The target is an SH3 domain-containing protein from Actinomycetota.

Target sequence: MDPRGAAGGNHVLTCRIIHDHVASYPDAPVFSAGEELTVESRETVWEGWVWCVNREGRGAWVPEGFVTRRGGVCTALRDYDSSELNVRAGDVVEVHEEAAGWLWCRDREGRWGWIPAFCTERREA

Starting nanobody, numbered sequentially along the chain: QVKLEESGGGSVQAGGSLRLSCAASGHTIRYSVVGWFRQVPGKEREGVARILPILDRTWYADSVRDRFTISQDNAKNTVYLQMNSLKLEDTAIYYCTLFRHPHLSYGEEDFVWGQGTQVTVSS

Structure prediction before any mutation:
């Protein structure tokens, strides 16, 4: 009836990659929950992201929902890793989270990172 | 190797219009961020307009909003910048730029740059 090894609640959402994505930075910033960040104005085509810079001067785009903002000062609400995942068309990845057009994914080798939703068969998240 | 071929610059009277073109080869624009920076000699470059063709999303600098329009022709792998109501302060070298994949962190050196196109606005 319900073999636990195959049954529903154990399935991880997966999707196929339809366009390559190449991460440009090997050392992407990671921010910790509670960390104070500075919000800076920065041009973007992405809605729902803010540019945040830590005390060491390292910046990354962060989903607006992952920070609280008070003027030019914000605080990370959760741990956030800005790492991107290298993928090729035809790859299959696990999808664990969506944020403002990007997917937090895990590949078959256990590597984690963000990829744009339009690189996947989901296209829009 | 990605190359950007720019055209459409020139001289025009204030209040006039020009249309810049940027044709890419070696990489599709569909999944890239493409747009323009401009530079007045002796000043820092400033972003003008951007487009992400797959989502048809755009960004404009405040100084050009409502006067400039960026658009795409994916069949020609080309983006256009329609510049209307041109002002003397729009005089600059306009550089097409392409960022092959959008990224959550980056530096300016990650852009592919065109050769630059002079736009001169006279009274």
């Amino acid at each position: 009836m319900d073999p636990r090894g195959a049954a529903g609640g154990n399935h991880v959402l997966t999707c196929r990659i339809i366009h390559d994505h190449v991460a440009s930075y090997p050392d992407a910033p990671v921010f910790s929950a509670g960390e104070e960040l500075t919000v800076e104005s920065r041009e973007t085509v992405w809605e729902g992201w803010v540019w945040c810079v830590n005390r060491e001067g390292r910046g990354a785009w962060v989903p607006e929902g992952f920070v609280t903002r008070r003027g030019g000062v914000c605080t990370a609400l959760r741990d956030y890793d800005s790492s991107e995942l290298n993928v090729r068309a035809g790859d299959v990845v696990e999808v664990h989270e969506e944020a403002a057009g990007w997917l937090w994914c895990r590949d078959r080798e256990g590597r984690w990172g963000w990829i744009p939703a339009f690189c996947t068969e989901r296209r829009e998240a | 190797q990605v190359k950007l071929e720019e055209s459409g610059g020139g001289s025009v009277q204030a209040g006039g219009s020009l249309r810049l073109s940027c044709a890419a080869s070696g990489h599709t624009i569909r999944y890239s961020v493409v747009g323009w920076f401009r530079q007045v000699p002796g000043k820092e470059r400033e972003g003008v307009a951007r487009i992400l063709p797959i989502l048809d999303r755009t960004w404009y600098a405040d100084s050009v909003r409502d006067r400039f329009t960026i658009s795409q022709d994916n069949a020609k792998n080309t983006v256009y910048l329609q510049m209307n109501s041109l002002k003397l302060e729009d005089t600059a070298i306009y550089y097409c730029t392409l960022f092959r994949h959008p990224h959550l962190s980056y530096g300016e050196e990650d852009f592919v740059w065109g050769q630059g196109t002079q736009v001169t606005v006279s009274s």

All structures and outcomes here are model predictions, so experiments could show different effects on binding.

## Variant 1: Ile54Lys and Leu55Val

What happens when the binder's CDR2 receives Ile54Lys and Leu55Val?

Result: The variant ranks far lower than the parent sequence, here the starting nanobody, and is dropped. Ile54 rests against the target's helical residue Phe118, while Leu55 touches both Phe118 and the loop residue Trp46. The edited binder cannot be placed reliably. Adding a charge and shortening a side chain may both suit this aromatic patch poorly, but their effects cannot be separated.

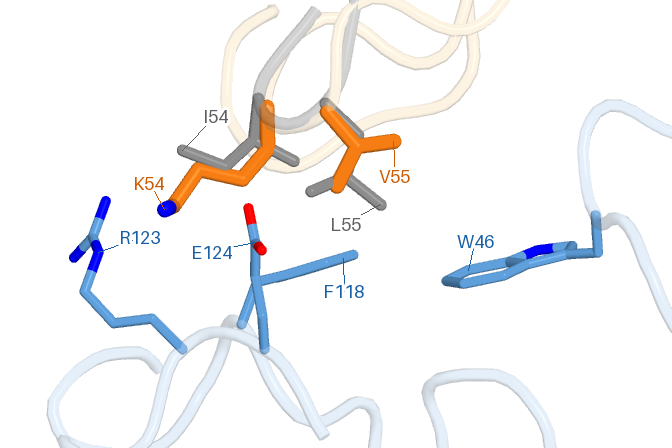
Ile54Lys and Leu55Val are overlaid on the parent's pose near target Trp46 and Phe118, with old side chains gray, new ones orange and target residues blue. Only one of the repeated predictions is pictured each time, with dashes for its possible hydrogen bonds; some don't hold up in repeat predictions, and the text doesn't count them.

## Variant 2: Ser105Trp

How does Ser105Trp, a large aromatic substitution in CDR3, fare?

Result: It is predicted to be neutral and is not kept. Ser105 touches the target's Tyr25, and tryptophan extends that contact to Trp51. Meanwhile, binder His103 gains a hydrogen bond to the backbone of target Val22 but stops packing against Glu84. There seems to be room for bulk, with no net reward.

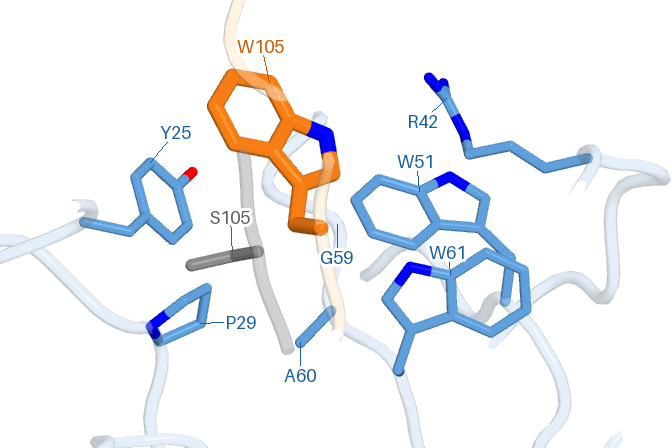
Ser105Trp is shown with target Tyr25, Trp51 and Trp61.

## Variant 3: Arg57Asn

What is the effect of Arg57Asn in CDR2?

Result: This edit is predicted to boost binding greatly and enters the parent sequence. Arg57 only grazes the target loop from Val45 to Glu47. Asparagine lies against Val45 and hydrogen-bonds to its backbone, and binder Val33 now reaches Val45 too. A short amide probably anchors this loop better than a long, flexible arginine.

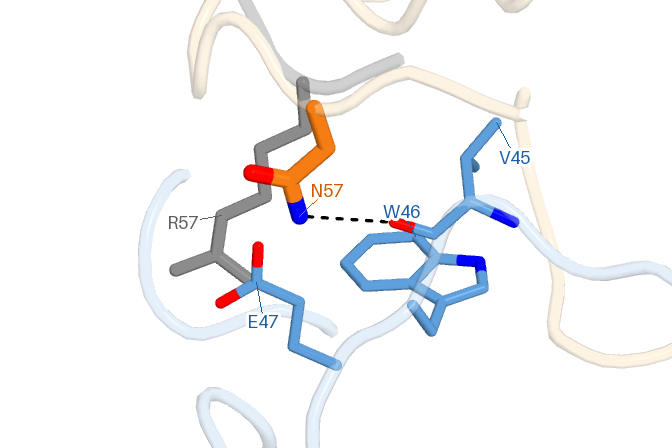
Arg57Asn appears beside target Val45, Trp46 and Glu47.

## Variant 4: Tyr31Phe and Leu52Ala

How does the binder respond to Tyr31Phe in CDR1 with Leu52Ala in CDR2?

Result: The pair is predicted to be strongly deleterious and is discarded. Phenylalanine preserves the tyrosine's contacts with target His19 and Phe118. Leu52 covers target Val45 and Trp46, but alanine reaches only Val45. Binder Asn57 also loses its packing against Val45, while Leu55 gains some. Poorer coverage of the loop is a plausible cause, though the missing tyrosine hydroxyl may contribute.

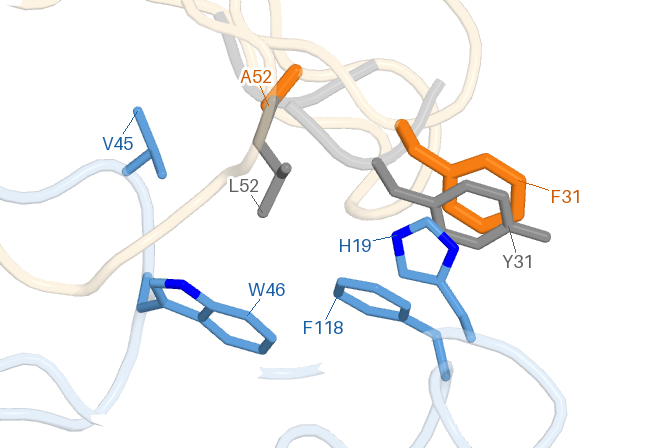
Tyr31Phe and Leu52Ala are drawn with target His19, Val45, Trp46 and Phe118.

## Variant 5: Leu52Ile and Leu55Thr

What follows from Leu52Ile and Leu55Thr, both in CDR2?

Result: The variant is far inferior by the score, so the parent sequence stands. The two leucines flank target Trp46, with Leu52 also on Val45 and Leu55 on Phe118. No dependable pose emerges after the edits. Both replacements branch close to the backbone, and threonine adds polarity, so either could spoil the hydrophobic fit.

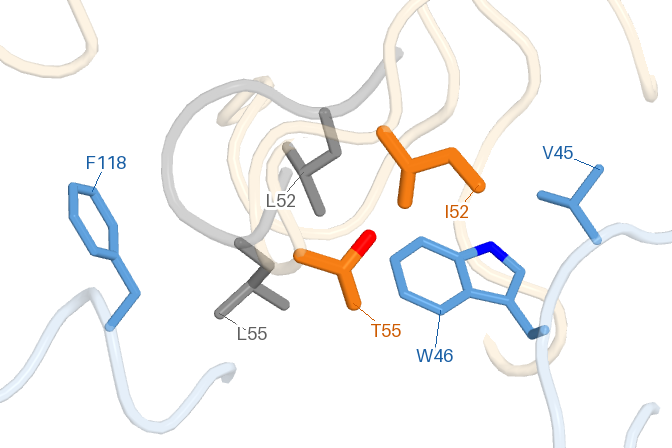
Leu52Ile and Leu55Thr are shown near target Val45, Trp46 and Phe118.

## Variant 6: Ser105Arg

What does a positive charge in CDR3, from Ser105Arg, do?

Result: The ranking is essentially unchanged, and serine stays. In the current parent sequence, Ser105 hydrogen-bonds to target Trp61. Arginine instead lies along Tyr25 and Trp51 and bonds to the backbone of Gly59. The new contacts appear only to compensate for the old one.

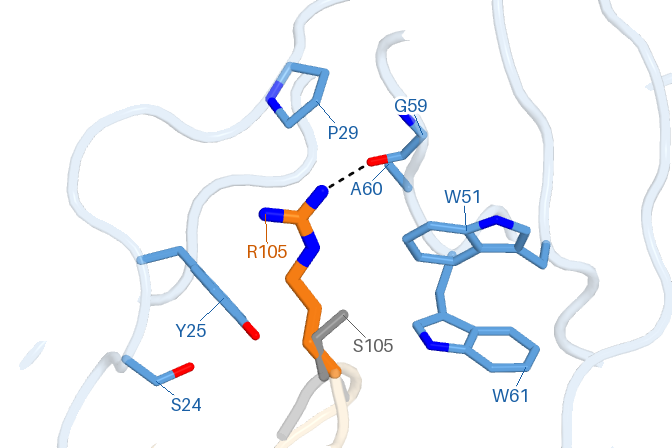
Ser105Arg is pictured with target Tyr25, Trp51, Gly59 and Trp61.

## Variant 7: Ser105Thr

How does Ser105Thr, which adds a methyl group at the same position, compare?

Result: It is predicted to leave binding about the same and is not adopted. Threonine loses the hydrogen bond to target Trp61 and merely brushes nearby residues, including Tyr25 and Trp51. That bond therefore seems dispensable.

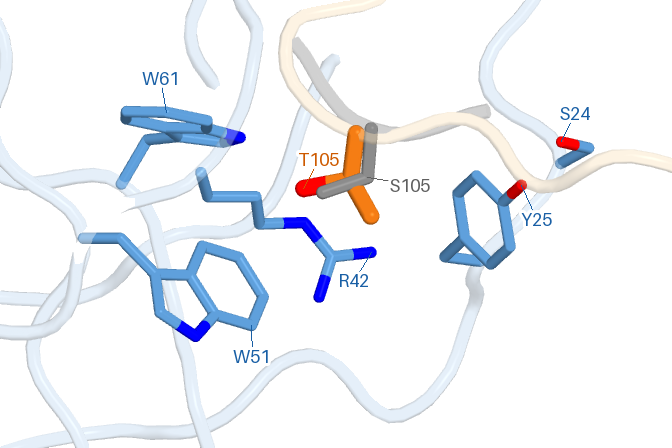
Ser105Thr is shown among target Tyr25, Arg42, Trp51 and Trp61.

## Variant 8: His101Pro and His103Gly

What happens when CDR3 takes His101Pro and His103Gly together?

Result: The edits are predicted to destabilize the complex severely, and neither is retained. His101 touches target Val22, while His103 rests on Ser24 and bonds to Trp46 through its backbone. In the variant the binder shifts: Pro101 meets Trp46, Gly103 makes little contact, and Leu104 stops packing against target Trp46 and Trp61. Proline restricts a backbone and glycine loosens it, so the combination may reshape CDR3.

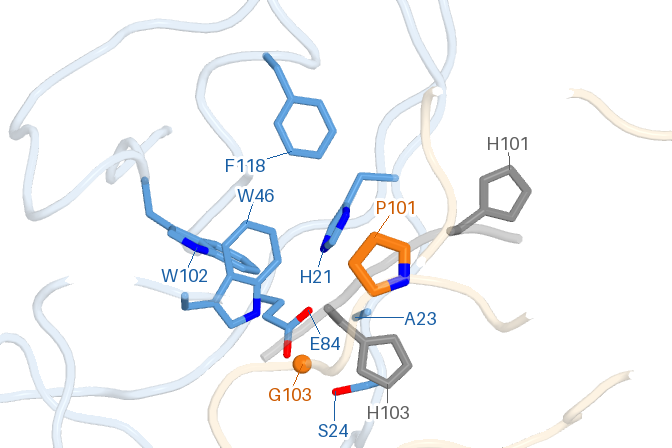
His101Pro and His103Gly appear with target Ser24, Trp46 and Glu84.

## Variant 9: Leu52Pro

What is the outcome of Leu52Pro alone in CDR2?

Result: It ranks far below the parent sequence and is set aside. Leucine sits on target Val45 and Trp46, whereas the proline variant has no trustworthy pose. This single edit shows that position 52 is sensitive, perhaps because proline both shortens the hydrophobic reach and constrains the backbone.

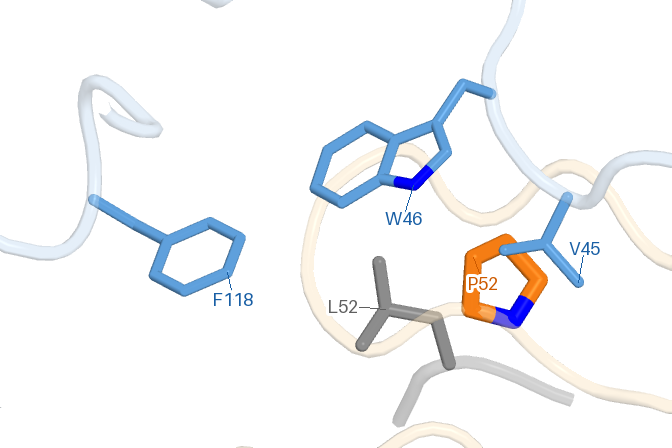
Leu52Pro is overlaid on the parent's pose beside target Val45, Trp46 and Phe118.

## Variant 10: Leu52Ser and Ile54Val

How do Leu52Ser and Ile54Val in CDR2 affect the design?

Result: Together they are predicted to diminish binding sharply, and the parent sequence is unchanged. The parent has Leu52 on target Val45 and Trp46 and Ile54 on Phe118, but the variant's placement is too uncertain to assign contacts. Small, polar serine is the likelier cause, given the other replacements of Leu52, though this pair does not isolate it.

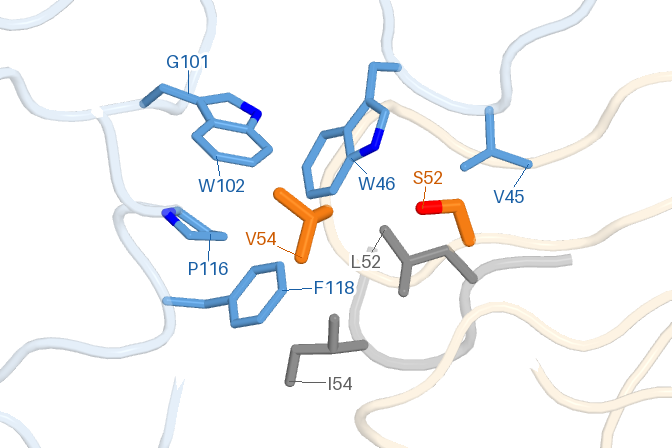
Leu52Ser and Ile54Val are laid onto the parent's pose near target Val45, Trp46 and Phe118.

## Variant 11: Leu55Met and Tyr106Asp

What comes of combining Leu55Met in CDR2 with Tyr106Asp in CDR3?

Result: The combination ranks much lower and is dropped. Leu55 contacts target Trp46 and Phe118, and Tyr106 only skims Glu43. No reliable complex is modelled for the variant. Methionine may fit the aromatic rings less snugly, or aspartate may be repelled by Glu43.

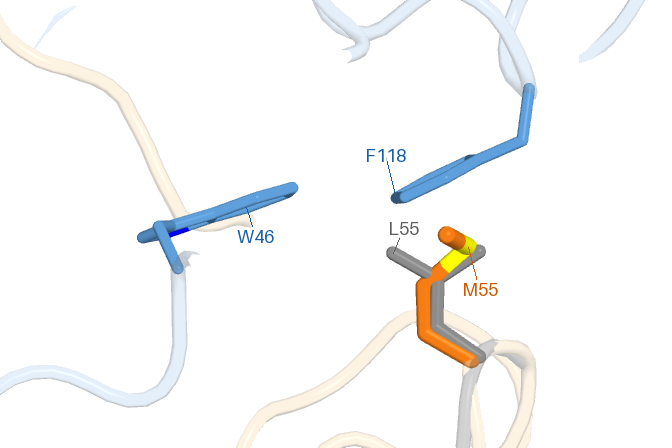
Leu55Met is overlaid on the parent's pose with target Trp46 and Phe118.

## Variant 12: Arg50His

How does Arg50His in CDR2 fare?

Result: A large destabilization of the complex is predicted, so arginine remains. Arg50 forms a salt bridge with Glu43 in the target loop, and with histidine the binder finds no convincing pose. Histidine is shorter and mostly uncharged at neutral pH, which suggests that this position needs arginine's reach, charge or both.

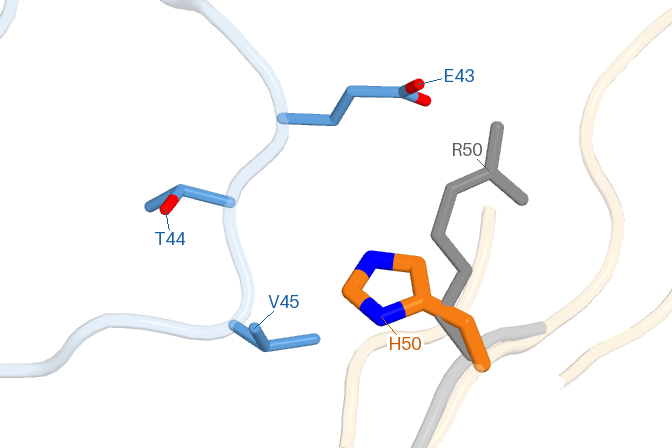
Arg50His is superimposed on the parent's pose beside target Glu43, Thr44 and Val45.

## Variant 13: Val33Phe and Ser105Gly

What is the effect of Val33Phe in CDR1 with Ser105Gly in CDR3?

Result: By the score this variant is greatly inferior, and it is not kept. Val33 touches target Val45, and phenylalanine reaches Trp46 as well. Gly105 lacks the serine's bond to Trp61. The binder moves, breaking Arg50's salt bridge with target Glu43 and taking Leu52 off Val45 and Trp46. Since position 105 tolerates other changes, crowding by Phe33 is a reasonable suspect, although glycine's flexibility could matter.

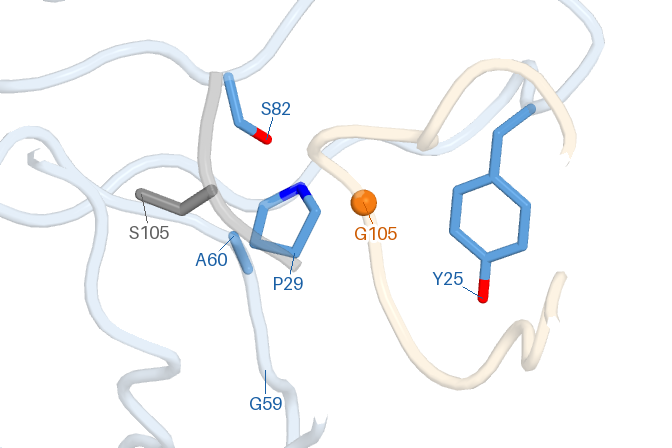
Ser105Gly is shown near target Tyr25 and Gly59, with the old binder laid onto the new pose.

## Variant 14: His103Tyr and Leu104Ile

How does CDR3 respond to His103Tyr and Leu104Ile?

Result: The pair is predicted to be deleterious and is not carried forward. Tyr103 spreads along the target loop from His21 to Ser24 and bonds to the Val22 backbone, but loses the histidine's backbone bond to Trp46. Leu104 nestles among target Trp46, Trp49, Trp61 and Trp102. Isoleucine retains the latter three but gives up Trp46 and a backbone bond to Glu84. Those losses may outweigh the tyrosine's wider contact.

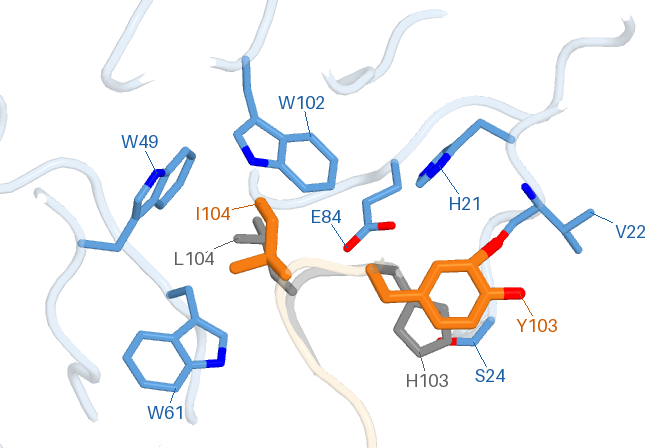
His103Tyr and Leu104Ile are drawn with target Val22, Ser24, Trp49, Trp61 and Trp102.

## Variant 15: Ile54Val and His101Arg

What happens with Ile54Val in CDR2 and His101Arg in CDR3?

Result: The variant ranks higher and becomes the parent sequence. Both positions keep their target partners, Val54 on Phe118 and Arg101 on Val22, so their own contacts do not explain the gain. Elsewhere, hydrogen bonds form from the binder's Pro102 backbone to target Trp46, the Leu104 backbone to Thr44, and Ser105 to Tyr25, while Leu104 loses its bond to Trp61. CDR3 may be settling differently. Valine's acceptability here also points to Leu52Ser as the problem in variant 10.

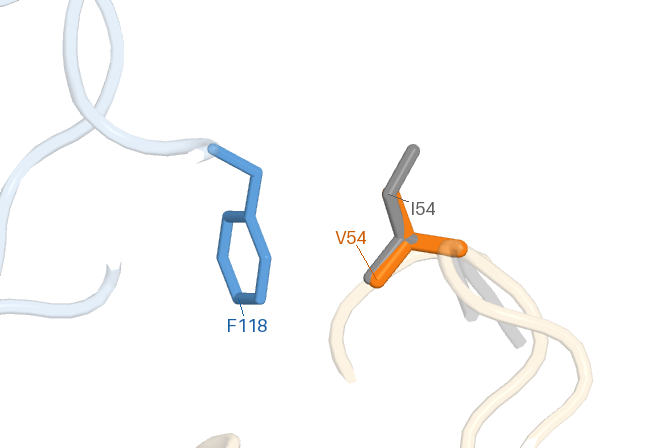
Ile54Val is shown next to target Phe118.

## Variant 16: His103Gly and Phe111Leu

What follows from His103Gly and Phe111Leu, both in CDR3?

Result: These edits are predicted to stabilize the complex, and both join the parent sequence. Gly103 gives up the histidine's contacts with target Val22 and Ser24 but keeps the backbone bond to Trp46. Neither residue at position 111 steadily touches the target. The Leu104 backbone gains bonds to target Ser24, Trp61 and Glu84, although binder Pro102 loses its contacts with Trp46 and Phe118. Glycine may let Leu104 seat better, but neither edit is isolated. The contrast with variant 8, which pairs Gly103 with Pro101, suggests that context matters.

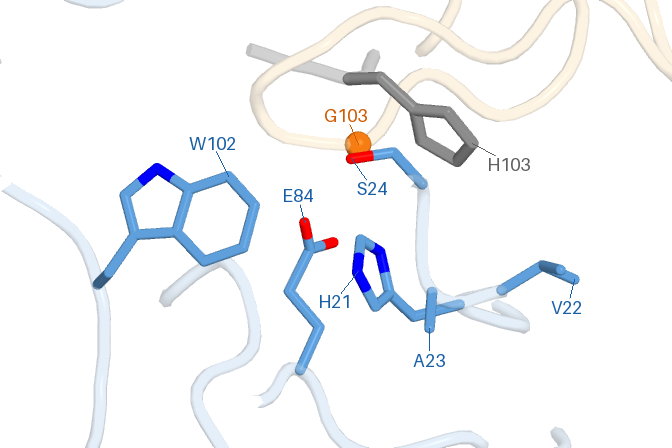
His103Gly appears with target Val22, Ser24 and Glu84.

## Variant 17: Tyr106Phe

What does removing a CDR3 hydroxyl through Tyr106Phe do?

Result: The edit is predicted to diminish binding, and tyrosine stays. In this parent sequence, Tyr106 lies against target Glu43 and Val45, hydrogen-bonding to Glu43 and the Val45 backbone. Phenylalanine loses these interactions and only grazes Thr44. The hydroxyl apparently holds the ring against the loop.

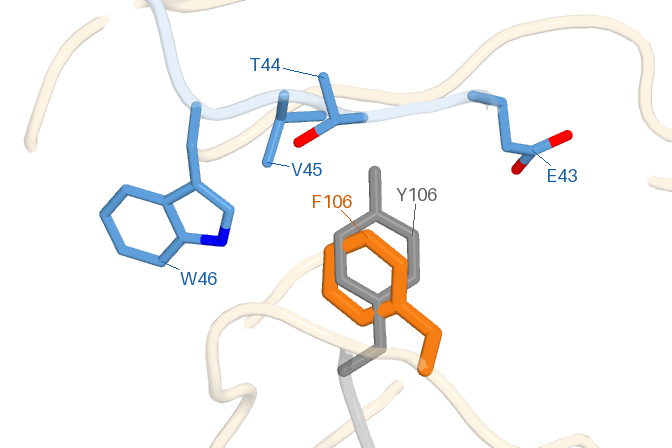
Tyr106Phe is shown beside target Glu43, Thr44, Val45 and Trp46.

## The final design

Variant 16 is the best overall, carrying Ile54Val, Arg57Asn, His101Arg, His103Gly and Phe111Leu. It ranks far higher than the starting nanobody, and its interface is predicted with confidence.

Final sequence: QVKLEESGGGSVQAGGSLRLSCAASGHTIRYSVVGWFRQVPGKEREGVARILPVLDNTWYADSVRDRFTISQDNAKNTVYLQMNSLKLEDTAIYYCTLFRRPGLSYGEEDLVWGQGTQVTVSS

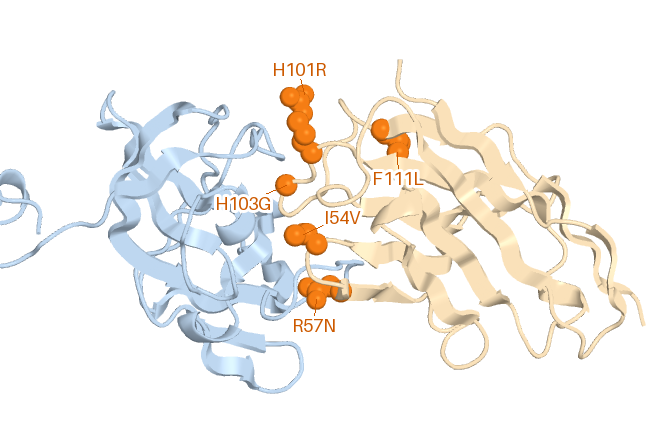
The whole final complex shows the target in pale blue and the binder in pale orange, with side chains that differ from the start as orange spheres.

## What this target wants

The predictions favor a binder that grips the target loop from Glu43 to Glu47 with well-placed polar groups. Single edits support arginine at binder position 50 for the salt bridge to Glu43, asparagine at 57 for the Val45 backbone, and tyrosine at 106 for both.

They also favor aliphatic side chains over target Val45, Trp46 and Phe118: leucine at 52 and 55, valine at 33, and valine or isoleucine at 54. Binder Tyr31 completes this face against His19 and Phe118. In CDR3, Leu104 fills the target's tryptophan cluster while its backbone bonds to Ser24, Trp61 and Glu84. Gly103 suits the final context, with Arg101 and Leu111. Position 105 accepts serine, threonine, arginine or tryptophan with little predicted difference.

The predictions argue against replacing Leu52, swapping Arg50 for histidine or removing the Tyr106 hydroxyl. With less certainty, because they come from paired edits, they also discourage changing Leu55 or Leu104 and placing lysine at 54, phenylalanine at 33 or proline at 101.